# Shaping a minibinder against a Clp R domain-containing protein

The target, a Clp R domain-containing protein from Bacteroidota, presents a largely helical site where aromatic and aliphatic side chains lie among charged ones, many of them acidic. A binder must cover the nonpolar surface while compensating any charges that it strips of water.

Target sequence: MSTLTLNESMKTAVEIAQSLAKEYYNEYFYPAHLLRALLHKDVGLRSYLEVIGKDVGYFMEWAEVRMEECPKAAKTKETITGDEKVKLVFEEADNIRIKLGLDLVSPICVIAALSKPGVAFSSEQLKSLPLKEKEVLEENSNIR

Starting binder, 76 residues: QSRREQVKKLLEEVERKHGLNDQQFIVLRVYVRENPDLTIEQLRKELEKMAVILKEAEKGNNKGMGGEDLLKLLKQ

A model of the two together, with the target as the first chain:
Amino acid sequence: MSTLTLNESMKTAVEIAQSLAKEYYNEYFYPAHLLRALLHKDVGLRSYLEVIGKDVGYFMEWAEVRMEECPKAAKTKETITGDEKVKLVFEEADNIRIKLGLDLVSPICVIAALSKPGVAFSSEQLKSLPLKEKEVLEENSNIR
Amino acid sequence: QSRREQVKKLLEEVERKHGLNDQQFIVLRVYVRENPDLTIEQLRKELEKMAVILKEAEKGNNKGMGGEDLLKLLKQ
């Protein structure tokens, strides 16, 4: 699960997730940091979410609450790697990439993976996040 | 104490006082993000009013209303 399979927007999102983990004094970057990073303007996912009727600000705040719950490091590290759950997210995103017939893992693949219960977030956590995998993938398959 | 820490404390106080659920809490956080120029006391007044509105909406036909729907309710 190296950067070899990620498109440029997704590589940017990973860099942002690492920076967010530093800002929040976390030992690793976690799925919440990844979700928050996907919503950064430089990643380009905001317009897509707006097209499918989602409030980006709500998603940002949802993610930030979860980032505040992530484990703190005793000392901010120079280089921050992803938690084991981030690995699971990218594995699922790659499965989604294959289903969509794409060459590279994109932000759409990753946010779809994040929306699935048991990949990164529990069913209970996802009750307050108004995003379903079906919504993400159905819009993409209809037109793109 | 930074503004960020003061806002965090305020949000937690309002959440606890009114018994807000996760969606309602996140809606208040969205309001704070959208209003960076308000003072802490101005925010307190607005967040208290919003919390009352959100809890009253819970009693009616809006039980289970999603976070995005709650945002629309407050922006009327």

The structures described here, like every gain, loss and neutral effect, are computational estimates rather than measurements.

Initially, binder helix 2 lies against target Y58, E61, W62 and V65, while helix 4 meets target K54, D55, Y58 and P130. Each candidate carries binder mutations made on the running best and is compared with it.

## Candidate 1: V30→M

Carrying V30→M, the binder is predicted to bind far less readily. Its V30, on helix 2, rests against target Y58 and E61, whereas the mutant has no reliable placement. Methionine may be too long for a space that suits compact valine. The starting design remains the running best.

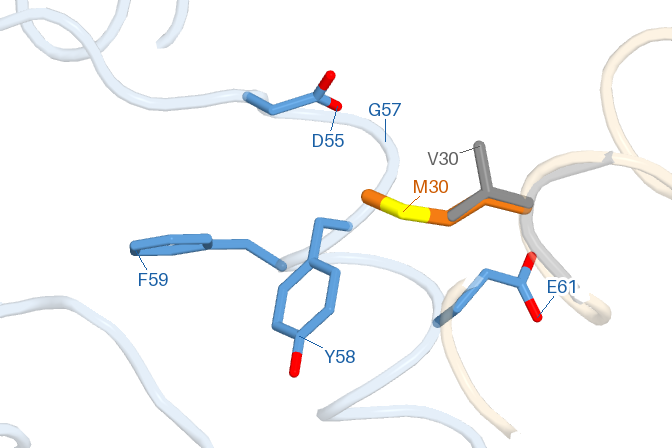
V30→M overlaid on the earlier pose near target Y58 and E61, with the old side chain gray, the new one orange and target residues blue. The close-ups each come from a single predicted structure, whose polar contacts are dashed; the text counts only contacts that most of the models share.

## Candidate 2: K75→R

Under K75→R, predicted affinity goes up. The lysine on helix 4 has no lasting target contact, but arginine forms a salt bridge with target D55. Its broad guanidinium group may meet the carboxylate more easily. This candidate becomes the running best.

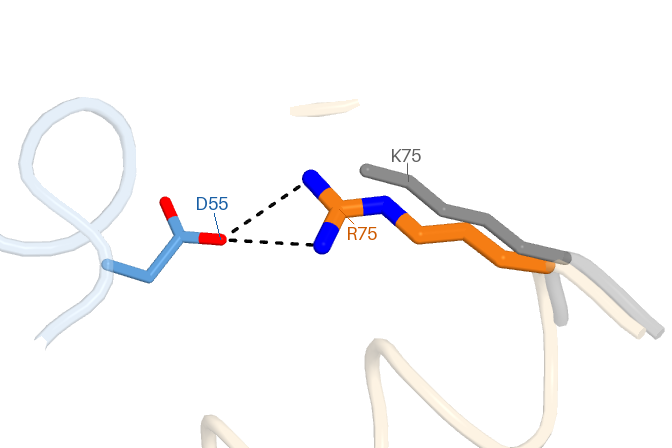
K75→R beside target D55.

## Candidate 3: R4→H, Q23→M and I26→L

Together, R4→H, Q23→M and I26→L strongly disfavor modelled binding. Beforehand, binder R4 on helix 1 grazes target E23 and Y24. On helix 2, Q23 meets target S128, and I26 nestles against target Y58, E61 and W62. The mutant cannot be placed with confidence. Leucine's different branching could spoil the aromatic packing, but no mutation is tested alone. None is kept.

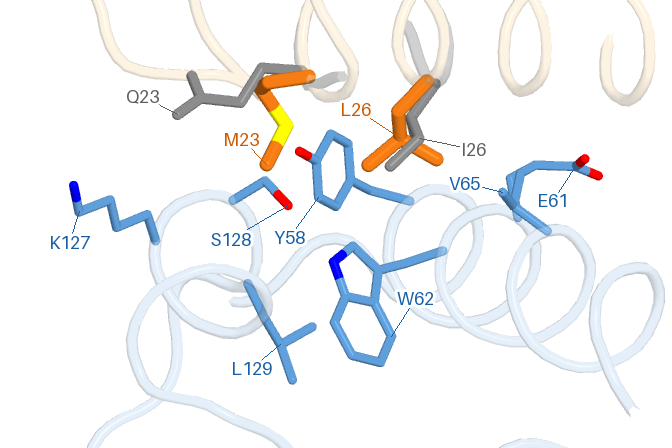
I26→L and Q23→M overlaid on the earlier pose near target Y58, W62 and S128.

## Candidate 4: D22→M and E68→Q

With D22→M and E68→Q introduced, computed affinity rises. On helix 2, binder D22 has a salt bridge to target R66 and a hydrogen bond to target S128. Methionine gives these up and lies against target V65 and S128. On helix 4, Q68 keeps glutamate's contacts with target K54, D55 and P130, including the hydrogen bond to the D55 backbone, and adds one to the backbone of target G53.

Either added nonpolar packing or less negative charge near target D55 could explain the gain. Both mutations enter the running best.

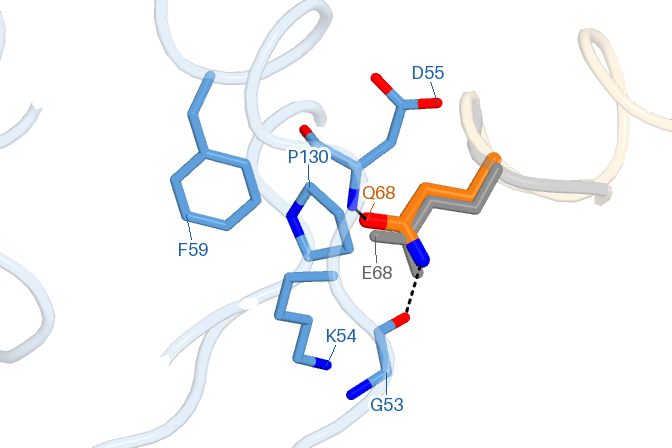
E68→Q among target G53, K54, D55 and P130.

## Candidate 5: M50→Q and N61→F

M50→Q and N61→F are predicted to leave binding about the same. Binder position 50, on helix 3, and position 61, in a loop, make no persistent target contact before or after, which fits the neutral result. Neither mutation is retained.

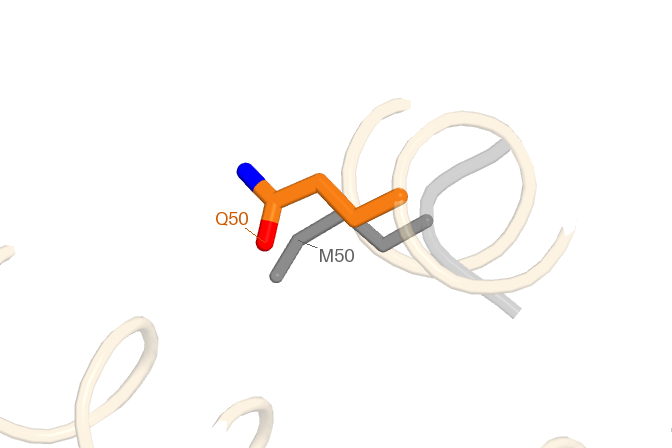
M50→Q, with no target residue close enough to draw.

## Candidate 6: I26→W and V30→F

Bearing I26→W and V30→F, the binder is expected to bind far less readily. The original residues sit one helical turn apart, both against target Y58 and E61. With two large rings in their place, no dependable complex emerges, possibly because the bulk holds helix 2 away from the target. The running best stands.

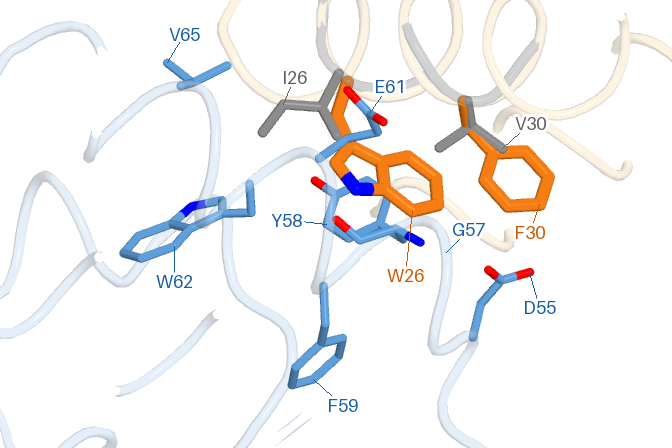
I26→W and V30→F overlaid on the earlier pose near target Y58, E61 and W62.

## Candidate 7: F25→Y and Q68→I

Under F25→Y and Q68→I, predicted affinity holds about steady. Binder F25 on helix 2 leans on target V65, which tyrosine only brushes here. Isoleucine at 68 loses the hydrogen bonds to the target backbone but still covers target K54, D55 and P130, suggesting that those bonds are not essential. The pair is not carried forward.

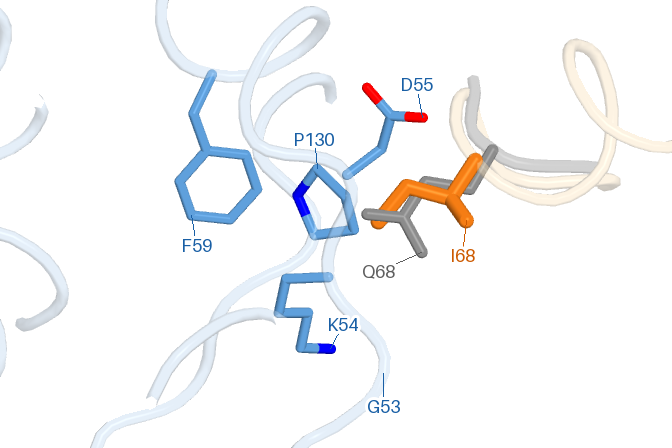
Q68→I beside target G53, K54, D55 and P130.

## Candidate 8: R4→K, Q23→F and R29→L

Within the binding region, R4→K, Q23→F and R29→L strongly disfavor predicted binding. In the running best, binder R4 now pairs with target E23, and Q23 touches target S128. Binder R29, on helix 2, lies against target V65 and forms salt bridges with target E61, E64 and E68. Leucine cannot replace those bridges, a plausible cause, although the mutant's placement is uncertain and the other changes may contribute. All three are dropped.

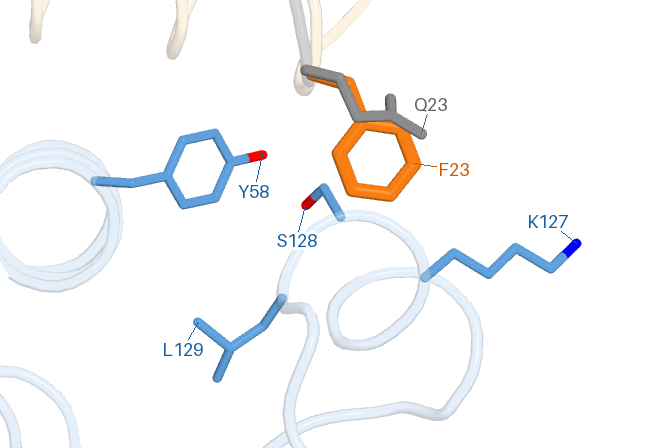
Q23→F overlaid on the earlier pose near target Y58, K127 and S128.

## Candidate 9: M22→Q, V30→M and R33→K

With M22→Q, V30→M and R33→K introduced, computed affinity falls sharply. Binder Q22 keeps contact with target S128 but loses V65. Binder M30 reaches target G57 as well as Y58 and E61. On helix 2, K33 preserves the salt bridges to target E61 and E64 and avoids arginine's close approach to the like-charged target R36, but loses contact with target M60. Binder Q68 also loses its bond to target G53.

V30→M is a suspect because it is unfavorable alone, though the lost packing may also matter. The running best is unchanged.

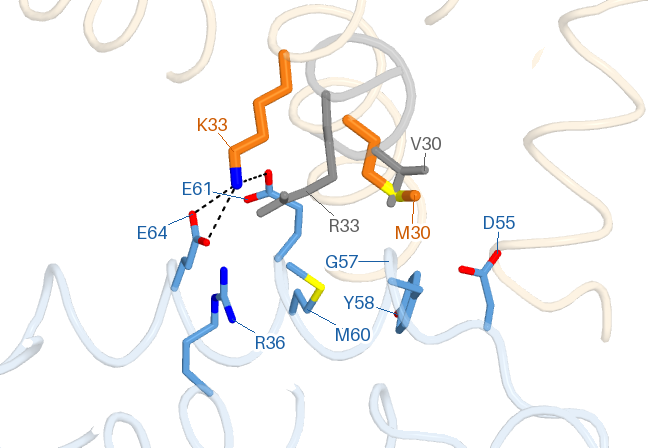
R33→K and V30→M near target G57, Y58, M60, E61 and E64.

## Candidate 10: R4→N, L71→M and R75→K

R4→N, L71→M and R75→K are predicted to weaken binding. Binder N4 loses the salt bridge to target E23, and M71 on helix 4 only skims target D55 and Y58, where leucine packs. Binder K75 does bridge to target D55 here, and Q23 gains a hydrogen bond to the backbone of target K127. The losses at 4 and 71 may outweigh that gain, and the set is discarded.

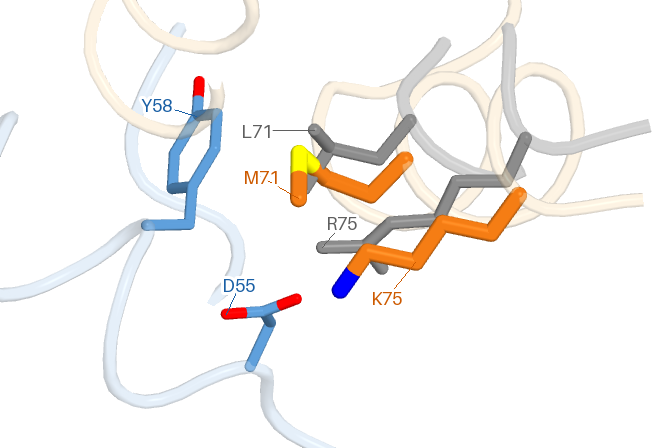
L71→M and R75→K beside target D55 and Y58.

## Candidate 11: V30→F and R33→N

Carrying V30→F and R33→N, the binder is predicted to bind much less readily. No trustworthy arrangement is found, so any explanation rests on the old contacts. Phenylalanine may crowd target Y58 and E61, while short, neutral asparagine cannot reproduce the salt bridges to target E61 and E64. Neither is kept.

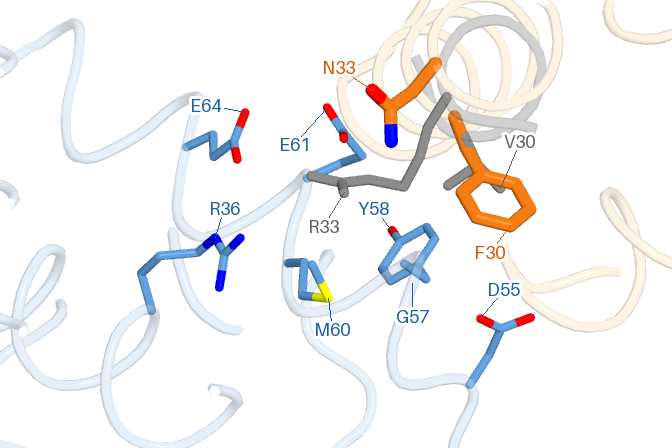
V30→F and R33→N near target Y58, M60, E61 and E64.

## Candidate 12: F25→Y, A57→L and D69→E

Under F25→Y, A57→L and D69→E, modelled affinity goes up. Binder Y25 rests on target V65, as phenylalanine does. Binder positions 57 (helix 3) and 69 (helix 4) have no stable target contact in either form. Elsewhere, binder R4 gains a hydrogen bond to target Y24, and L71 loses contact with target D55. Contacts at the mutated positions do not explain the gain, which may be indirect. All three mutations join the running best.

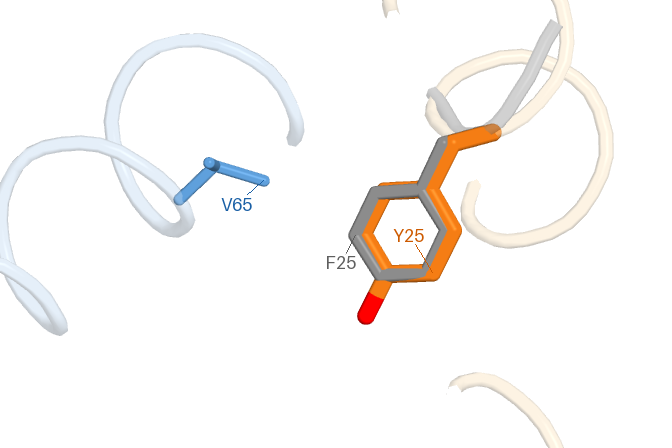
F25→Y beside target V65.

## Candidate 13: M22→E

M22→E has a roughly neutral influence on predicted binding. Glutamate trades methionine's packing against target V65 and S128 for a salt bridge to target R66 and a hydrogen bond to S128. The two arrangements appear comparable, perhaps because removing water from the charge offsets the new polar bonds. The running best keeps M22.

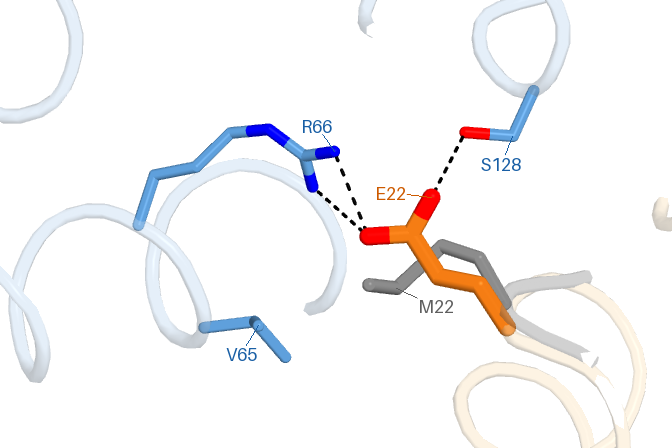
M22→E among target V65, R66 and S128.

## Candidate 14: Q23→L, R33→Q and Q68→F

With Q23→L, R33→Q and Q68→F introduced, expected affinity falls steeply. The mutant has no convincing bound position. Three contact regions change at once: binder Q23 against target S128, binder R33 against target M60, E61 and E64, and binder Q68 against target K54, D55 and P130. Losing the charge at 33 is one plausible cause, but it is not isolated. The running best stands.

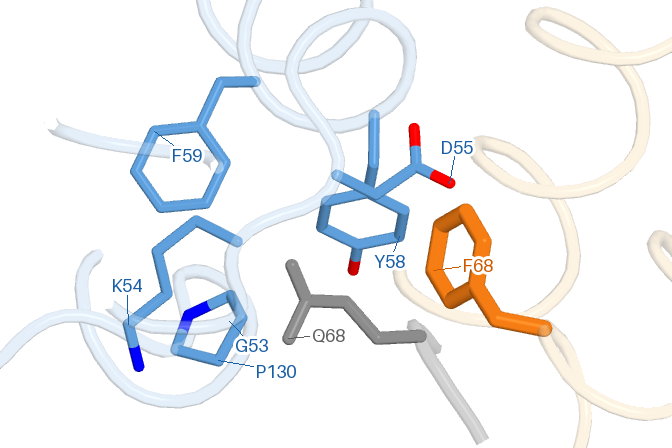
Q68→F overlaid on the earlier pose near target K54, D55 and P130.

## Candidate 15: S2→T

S2→T is predicted to leave binding essentially unchanged. Neither side chain engages the target steadily from the binder's N-terminal loop, so the extra methyl group probably has little to act on. Serine stays.

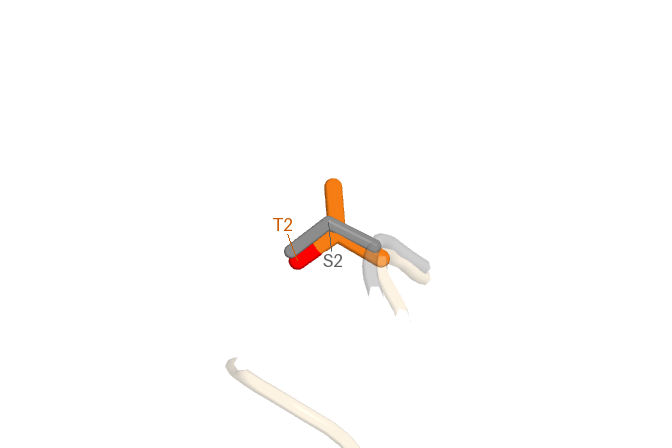
S2→T, with no target residue near enough to show.

## Candidate 16: L11→A, E12→K and M22→E

Bearing L11→A, E12→K and M22→E, the binder is expected to bind about as before. Positions 11 and 12 on helix 1 remain without regular target contacts, and binder E22 again bonds with target R66 and S128. Binder K8 gains contact with target E68, while R29 loses its bridge to target E64. These shifts may balance, and none of the mutations is adopted.

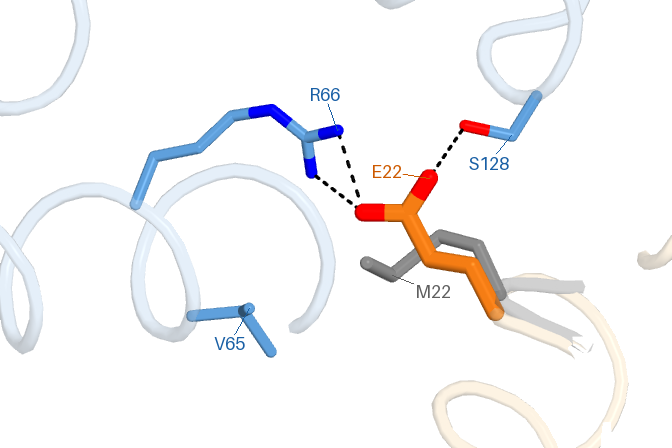
M22→E near target V65, R66 and S128.

## Candidate 17: S2→T and G66→S

Under S2→T and G66→S, computed affinity holds roughly steady. Binder T2 again finds no steady partner. Loop residue S66 just brushes target P130, a contact that glycine lacks but that is apparently too light to matter. Neither mutation is kept.

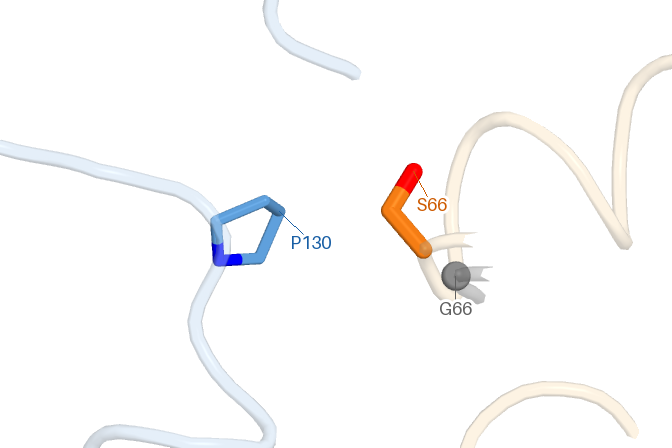
G66→S beside target P130.

## The final design

Candidate 12 is the overall best, combining D22→M, F25→Y, A57→L, E68→Q, D69→E and K75→R. It is predicted to bind far better than the starting design, and its interface is modelled with confidence.

Final binder sequence: QSRREQVKKLLEEVERKHGLNMQQYIVLRVYVRENPDLTIEQLRKELEKMAVILKELEKGNNKGMGGQELLKLLRQ

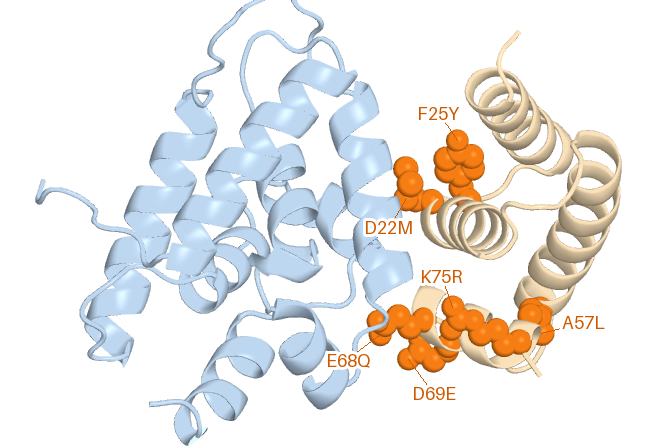
The final complex, with the target pale blue, the binder pale orange and side chains that differ from the start as orange spheres.

## What this target wants from a binder

The predictions favor a helix 2 with compact, branched hydrophobic residues, I26 and V30, against the target surface around Y58 and E61. Beside them, the long, positive binder residues R29 and R33 serve the acidic cluster of target E61, E64 and E68. At the edges, the favored design pairs binder R75 with target D55, the only gain shown by a lone mutation. It also sets binder R4 against target E23 and Y24, binder L71 against target Y58, and binder Q23 against target S128.

Other binder positions allow a choice: methionine or glutamate at 22, and apparently phenylalanine or tyrosine at 25 and neutral glutamine or isoleucine at 68.

The clearest thing to avoid is a larger side chain at binder position 30. Every candidate that replaces I26, makes position 23 hydrophobic, or removes the charge at 29 or 33 is also predicted to bind far worse, although those changes are only seen in combination with others.